The starting design is a nanobody of 125 residues, set against a RelE/ParE family toxin from a type II toxin-antitoxin system of Lachnospiraceae.

Target: MLNVDFYHKSNGECSVREYLDSLTPKLRTKMLRSIMLLEEFGTGLRMPYSGAIGDGIFELRSIVGNDITRVLYFFVEGNTAILTNGFTKKTQKTPAGKIKKANLYRTDYYMKNNSKE

Starting nanobody: QVQLVESGGGLVQAGGSLRLSCAASGRTYLIFAMGWFRQAPGKEREFVAAIRWSDGSTYYADSVKGRFTISRDNAKNTVYLQMNSLKPEDTAVYYCAASQNDGLSGDYLRNAEYWGQGTQVTVSS

This is the structural model for those sequences.
């Protein structure tokens, strides 16, 4: 129902794909399932699968054993979510540096698509 | 859910060339490796070639090394199989496969989650 796209840098690099490539098959499979849930439920996706972390940035979550994987995203016009960056952490709190990077990518996305943030 | 559509099959004389294409659509973010298998009448499906989506690394069956080349176009979500120096024993239905795992071995891709319907390649002598 919701469209899901990955943010790509101007050189074609994709932070989320690189992150997913770095994961074990088990962790990757679980995060891919969370992405599919985001597609299915859209803005209706709730805790524990997703949460708002402020300033229009959302966090998609997956837990396998002691590993907590995260992918940050934001919504754009056209019923679409843009996934910006991913990381693995041992705590519940999203590092400020990862949020800053997601905002940087969101700004770049709008600049390249000639759209306002 | 990913849909794969093969094209480019046909009849060709031995020594000739063909280029197969496989276009992926739907949830293409699920694809981390793609490749080709083939199945001749009365035989088991056999691995031909694979490519990793992230870095373009390739792996080939011994029977096709030096003759076939797999490549990809990430922007079009498409893989290609360039088949040169074709032999009658290359005659088969060629199937495209796509996997959520990025392993390159034929055994890995044999368990791929998504398959096309196949395109016939016939090499006459």
């Amino acid at each position: 129902m919701l469209n899901v796209d990955f943010y790509h840098k101007s050189n074609g690099e994709c932070s989320v794909r690189e992150y997913l490539d770095s994961l074990t098959p088990k962790l990757r499979t679980k995060m891919l399932r969370s992405i599919m849930l985001l597609e299915e439920f859209g803005t209706g996706l709730r805790m524990p699968y997703s949460g708002a972390i402020g300033d229009g940035i959302f966090e998609l979550r997956s837990i396998v054993g002691n590993d907590i994987t995260r992918v940050l995203y934001f919504f754009v016009e056209g019923n679409t979510a843009i996934l910006t960056n991913g990381f693995t952490k041992k705590t519940q709190k999203t590092p400020a540096g990862k949020i800053k990077k997601a905002n940087l990518y969101r700004t770049d996305y709008y600049m390249k698509n000639n759209s306002k943030e | 859910q990913v849909q794969l559509v093969e094209s480019g099959g046909g009849l060709v004389q031995a020594g000739g060339s063909l280029r197969l294409s496989c276009a992926a659509s739907g949830r293409t973010y699920l694809i981390f490796a793609m490749g080709w298998f083939r199945q001749a009448p009365g035989k088991e499906r056999e691995f031909v070639a694979a490519i990793r989506w992230s870095d373009g690394s390739t792996y080939y069956a011994d029977s096709v090394k030096g003759r076939f080349t797999i490549s990809r176009d990430n922007a079009k979500n498409t893989v290609y199989l360039q088949m040169n120096s074709l032999k009658p024993e290359d005659t088969a239905v060629y199937y495209c496969a796509a996997s959520q795992n990025d392993g390159l071995s034929g055994d890995y891709l044999r368990n791929a989650e998504y398959w096309g319907q196949g395109t016939q390649v016939t090499v006459s002598s």

Residues are numbered sequentially along each chain, not by an antibody scheme. All structures and changes in binding here come from computation, not experiment.

The nanobody leans mainly on CDR1. Its Tyr29, Leu30 and Phe32 cover a largely hydrophobic patch around the target's Leu32, while the neighbouring backbone hydrogen-bonds to target Arg17. Salt bridges join nanobody Arg27 to target Glu39 and nanobody Asp102 to target Arg28. Each step alters the incumbent, the best nanobody so far, and is compared with it.

## Step 1: Positions 30 and 53

Leucine 30 goes to glutamate and tryptophan 53 to glutamine. The leucine rests against target Leu32 and Met36, while the tryptophan, in CDR2, grazes target Arg17. Predicted affinity falls. The variant has no reliable placement, but a charge beside greasy side chains is a plausible cost.

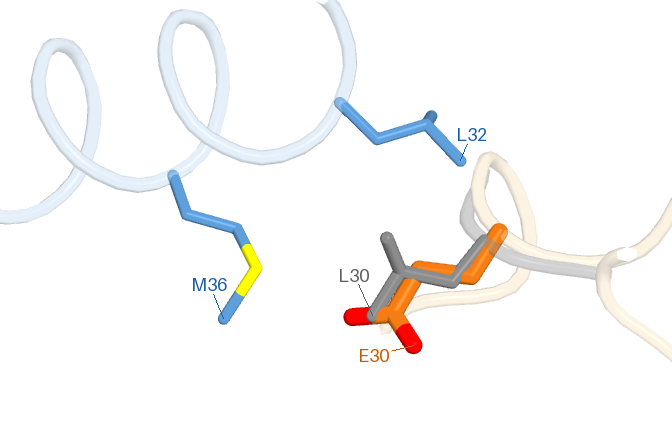
Leucine 30 to glutamate near target Leu32 and Met36, with the old side chain gray, the new one orange and target residues blue. Only one of the repeated predictions is pictured each time, with dashes for its possible hydrogen bonds; a bond that most other predictions lack is treated as absent in the text.

## Step 2: Positions 32 and 108

Phenylalanine 32, which lies against target Leu20, Asp21, Arg28 and Leu32, changes to arginine. Tyrosine 108, with no lasting target contact, changes to glutamate. The prediction is about level, and the incumbent stays. With the variant's position uncertain, the contacts cannot explain why losing the ring is tolerated.

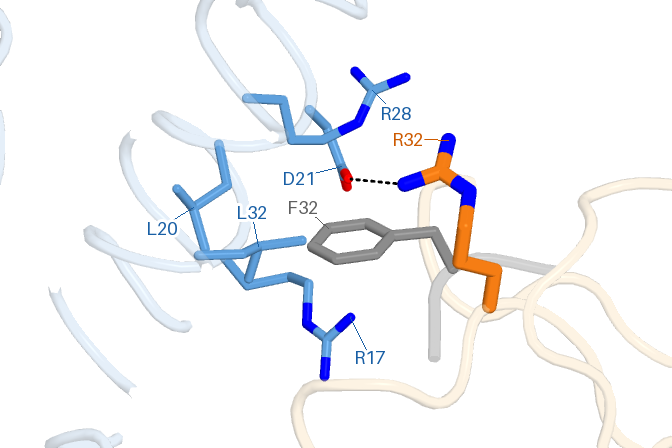
Phenylalanine 32 to arginine among target Leu20, Asp21, Arg28 and Leu32.

## Step 3: Positions 27 and 30

The replacements are arginine 27 to lysine, at the salt bridge with target Glu39, and leucine 30 to isoleucine, beside target Leu32 and Met36. The variant comes out behind in the prediction and docks ambiguously. Charge and hydrophobicity are preserved, so side-chain shape may matter at either site.

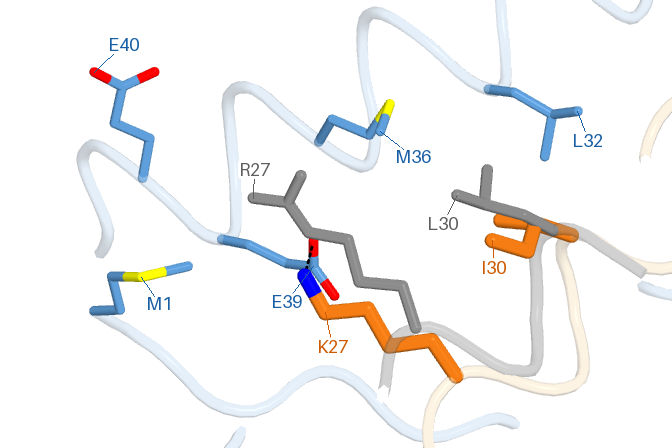
Arginine 27 to lysine and leucine 30 to isoleucine, with target Leu32, Met36 and Glu39.

## Step 4: Positions 29 and 31

Tyrosine 29 goes to asparagine and isoleucine 31 to proline. The tyrosine touches target Phe6, Leu32, Ile35, Met36 and Glu39, and both residues bond to target Arg17 through the backbone. The modelled interaction gets weaker, with no settled arrangement. Asparagine probably covers too little surface, and proline may distort the bonded backbone.

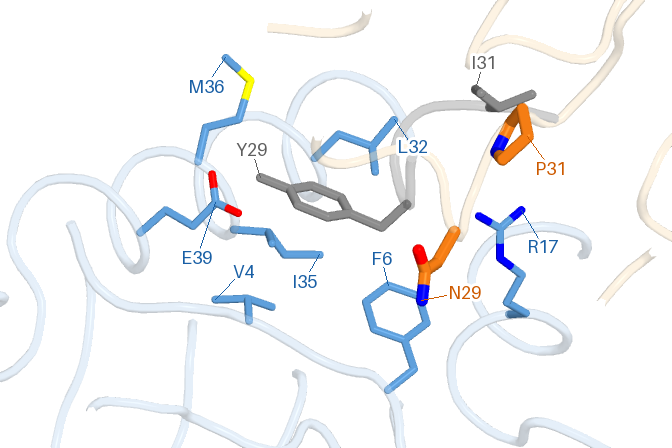
Tyrosine 29 to asparagine and isoleucine 31 to proline, laid onto the earlier pose near target Phe6, Arg17 and Met36.

## Step 5: Position 32

Phenylalanine 32 to threonine is made alone, at the ring's seat between target Leu20, Asp21, Arg28 and Leu32. This variant is predicted to bind worse. Its contacts are unresolved, but threonine is probably too short for a space that arginine's long chain might partly fill.

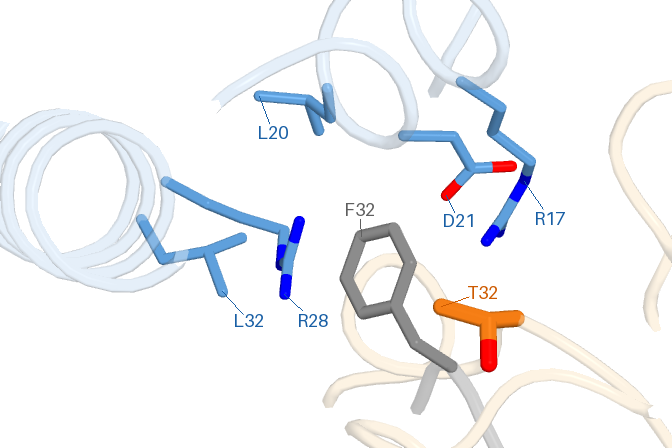
Phenylalanine 32 to threonine beside target Leu20, Arg28 and Leu32.

## Step 6: Positions 100 and 101

In CDR3, glutamine 100 changes to valine and asparagine 101 to tryptophan. The glutamine only brushes target Arg28 and Leu32, and the asparagine target Pro25. Predicted affinity drops. No dependable structure shows why, though added hydrophobic surface alone appears insufficient.

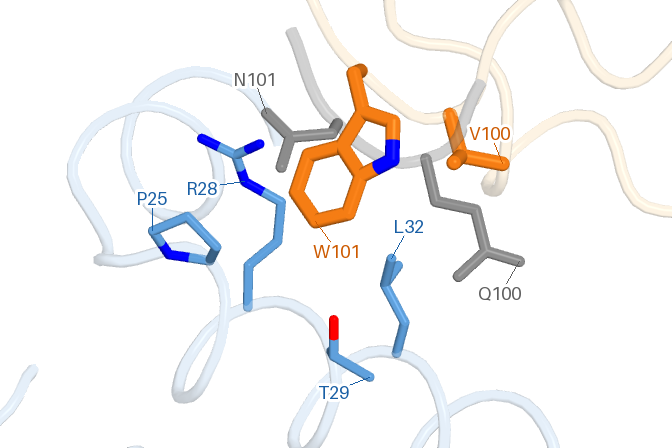
Glutamine 100 to valine and asparagine 101 to tryptophan, near target Pro25, Arg28 and Leu32.

## Step 7: Positions 27 and 30

Arginine 27, paired with target Glu39, goes to phenylalanine, and leucine 30, against target Leu32 and Met36, goes to asparagine. The prediction puts the incumbent ahead and leaves the variant's orientation unclear. Either the lost charge or the polar group at a hydrophobic site could be responsible.

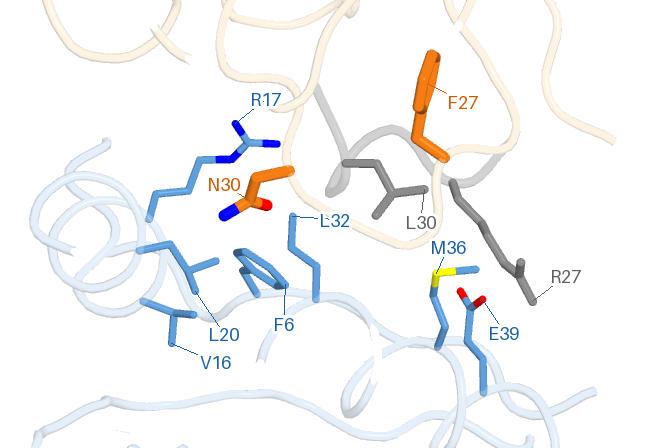
Arginine 27 to phenylalanine and leucine 30 to asparagine, laid onto the earlier pose by target Leu32, Met36 and Glu39.

## Step 8: Positions 31 and 53

Isoleucine 31 changes to aspartate and tryptophan 53 to glutamine. Both meet target Arg17, the first by a backbone hydrogen bond and the second only lightly. Binding is predicted to be worse, and no clear complex emerges. An acid near that arginine looks attractive, but these bulky residues may help shape the loops.

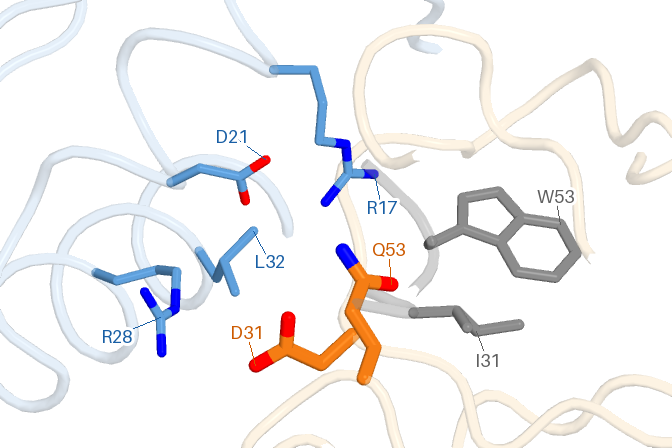
Isoleucine 31 to aspartate and tryptophan 53 to glutamine, near target Arg17 and Asp21.

## Step 9: Positions 27 and 30

Arginine 27 to tyrosine accompanies leucine 30 to asparagine, at the contacts with target Glu39 and with target Leu32 and Met36, respectively. The modelled interaction weakens, and the placement is doubtful. Tyrosine can donate a hydrogen bond but offers no positive charge, and the asparagine shared with step 7 could also explain both results.

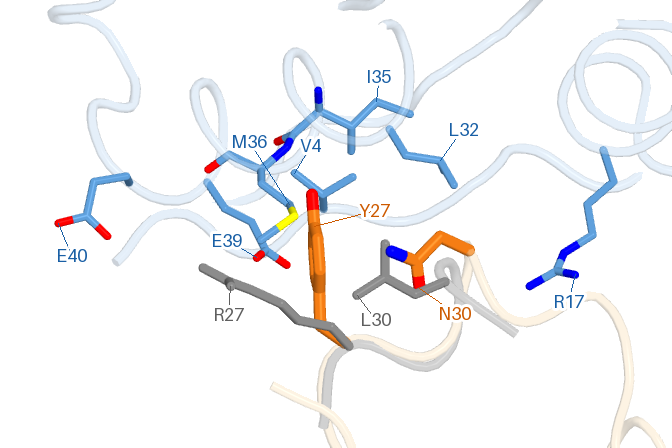
Arginine 27 to tyrosine and leucine 30 to asparagine, laid onto the earlier pose near target Leu32, Met36 and Glu39.

## Step 10: Positions 27 and 53

Arginine 27, the partner of target Glu39, goes to aspartate, as does tryptophan 53, at the fringe of target Arg17. The pair comes out behind in the prediction. Without a trustworthy structure, repulsion from Glu39 is only a likely contributor, alongside loss of the tryptophan.

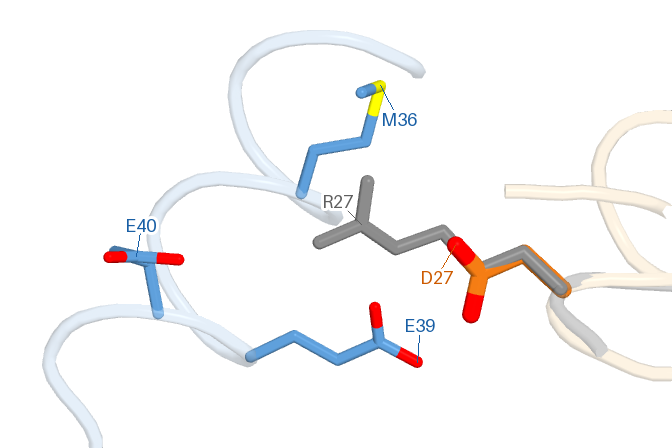
Arginine 27 to aspartate, laid onto the earlier pose beside target Met36, Glu39 and Glu40.

## Step 11: Positions 100 and 108

Glutamine 100, which skims target Arg28 and Leu32, changes to arginine, and tyrosine 108, without a persistent contact, to serine. Predicted affinity rises, and this variant becomes the incumbent. Arg100 just reaches target Met36 and Ser108 makes no regular contact, so the interface offers little explanation.

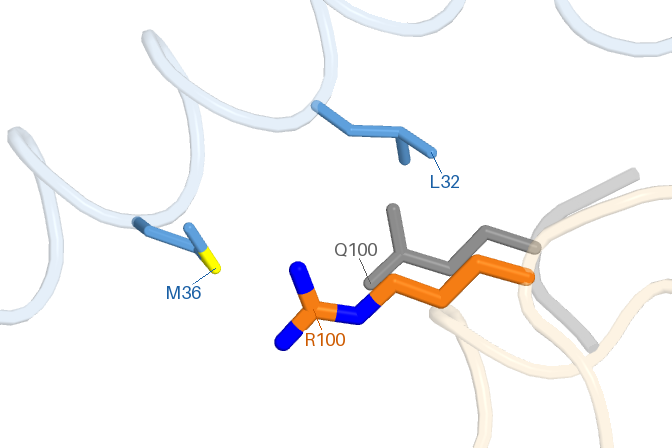
Glutamine 100 to arginine near target Leu32 and Met36.

## Step 12: Positions 100 and 108

Arginine 100, at the edge of target Met36, goes to tryptophan, and serine 108, still unengaged, returns to tyrosine. The modelled interaction gets stronger, and both replacements are kept.

Trp100 lies against target Thr29, Leu32, Arg33 and Met36, with a backbone hydrogen bond to target Arg28. Nanobody Asn101 settles against target Pro25, while Tyr108 holds no contact. The broad ring probably helps by covering the helix face, especially as it is now the only difference from the starting design.

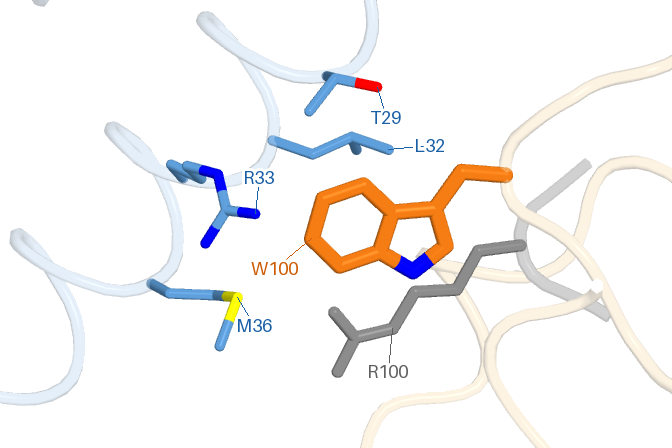
Arginine 100 to tryptophan against target Thr29, Leu32, Arg33 and Met36.

## Step 13: Positions 30 and 100

Leucine 30, on target Leu32 and Met36, changes to phenylalanine. Tryptophan 100, spread over the helix from target Thr29 to Met36, returns to arginine. The variant is predicted to bind better and takes over as incumbent.

The nanobody shifts on the target. Phe30 meets target Phe6, and Arg100 forms a salt bridge with target Glu39, which nanobody Arg27 releases. Nanobody Tyr29 leaves target Leu32 and gains target His8 and Asp5, hydrogen-bonding to the latter. The aromatic contact and the new charge pair may support this arrangement together, and neither can take sole credit.

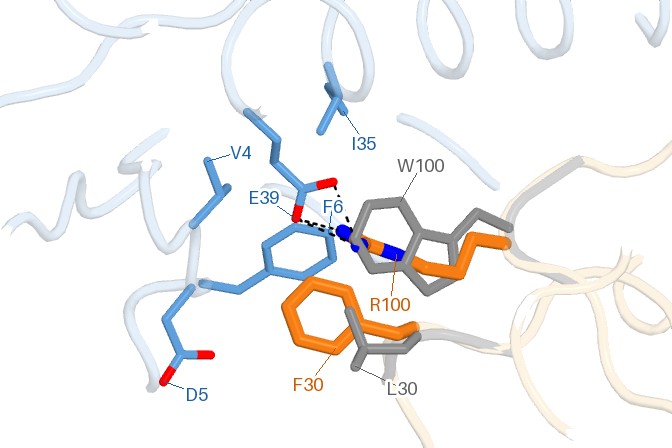
Leucine 30 to phenylalanine and tryptophan 100 to arginine, with the old binder laid onto the new pose by target Phe6 and Glu39.

## Step 14: Positions 32 and 108

Phenylalanine 32, now enclosed by target Arg17, Leu20, Arg28 and Leu32, goes to tyrosine. Tyrosine 108, which grazes target Arg33, goes to asparagine. Predicted affinity falls sharply, and the docking becomes uncertain. The enclosed site may lack room for a hydroxyl, although the change at 108 could contribute.

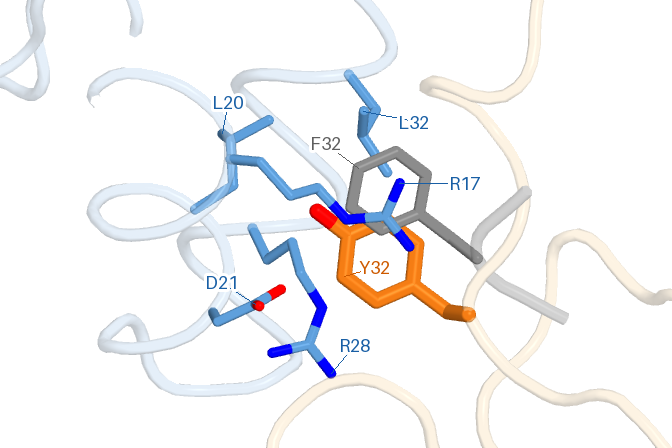
Phenylalanine 32 to tyrosine among target Arg17, Leu20, Arg28 and Leu32.

## Step 15: Positions 30 and 32

Phenylalanine 30, against target Phe6, reverts to leucine, and phenylalanine 32, between target Arg17, Leu20, Arg28 and Leu32, changes to tryptophan. The variant comes out far behind in the prediction, without a credible placement. Tryptophan may crowd its site, while leucine gives up the aromatic pairing with Phe6.

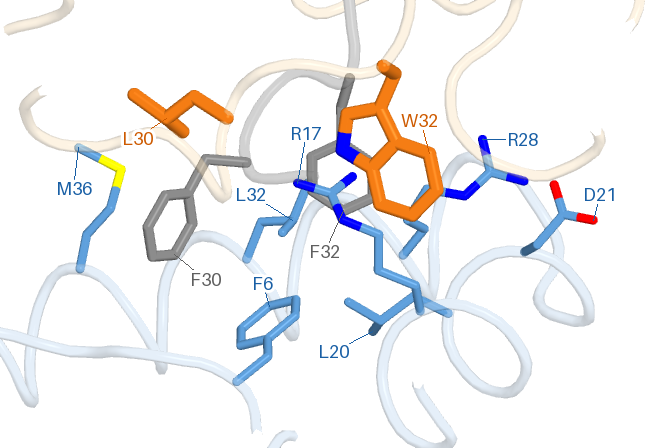
Phenylalanine 30 to leucine and phenylalanine 32 to tryptophan, with target Phe6, Leu20 and Leu32.

## Step 16: Position 55

Aspartate 55 in CDR2, in faint contact with target Pro25 and Arg28, goes to glutamate. Predicted affinity rises, and the replacement is kept.

Glu55 forms a salt bridge with target Arg28, probably because the extra methylene brings its charge within reach. Nanobody Ser54 gains a hydrogen bond to target Asp21 and contact with target Arg28. In exchange, nanobody Asn101 and Asp102 lose their packing against target Leu32 and Thr29, respectively.

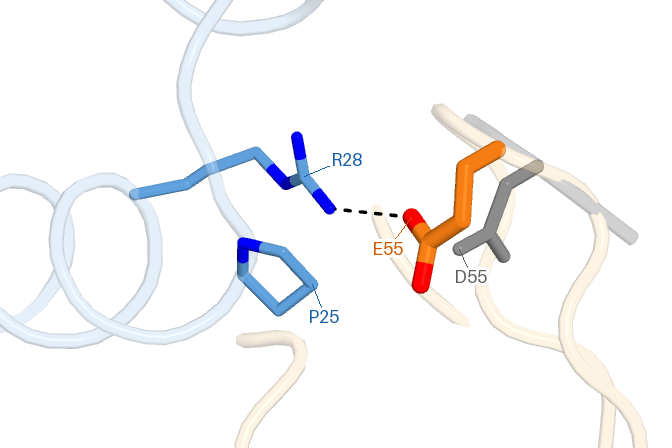
Aspartate 55 to glutamate near target Pro25 and Arg28.

## The resulting design

The best design overall carries leucine 30 to phenylalanine, aspartate 55 to glutamate and glutamine 100 to arginine. It is predicted to bind far better than the starting nanobody, and its interface is modelled with confidence.

Final nanobody: QVQLVESGGGLVQAGGSLRLSCAASGRTYFIFAMGWFRQAPGKEREFVAAIRWSEGSTYYADSVKGRFTISRDNAKNTVYLQMNSLKPEDTAVYYCAASRNDGLSGDYLRNAEYWGQGTQVTVSS

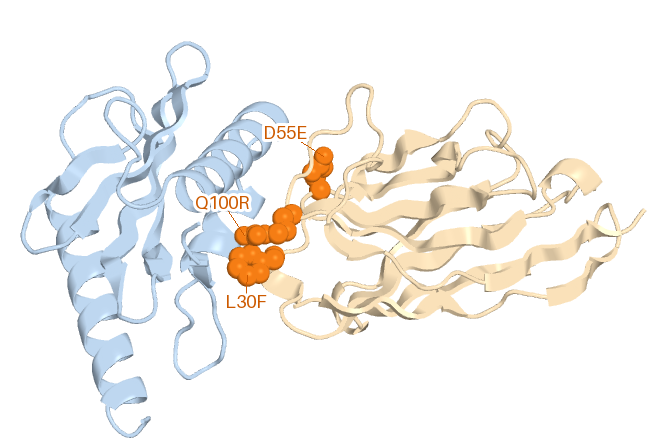
The final complex, with the target pale blue, the nanobody pale orange and side chains that differ from the start as orange spheres.

## What the target wants

The predictions favor an aromatic CDR1. Tyr29 covers target Asp5, Phe6 and His8, Phe30 meets target Phe6, and Phe32 fits against target Leu20 and Leu32. The backbone at nanobody positions 29 and 31 holds target Arg17.

Around this core they favor complementary charges with enough reach: Arg27 for target Asp5, Arg100 for target Glu39, and Glu55 and Asp102 for target Arg28. Ser54 adds hydrogen bonds to target Asp21 and Arg28. Tryptophan also suits position 100 in the earlier arrangement.

The clearest replacement to avoid is threonine at 32. The predictions also discourage larger rings there, polar residues at 30, proline or aspartate at 31, and removal of Arg27, Tyr29 or Trp53, though each of these warnings rests on paired replacements.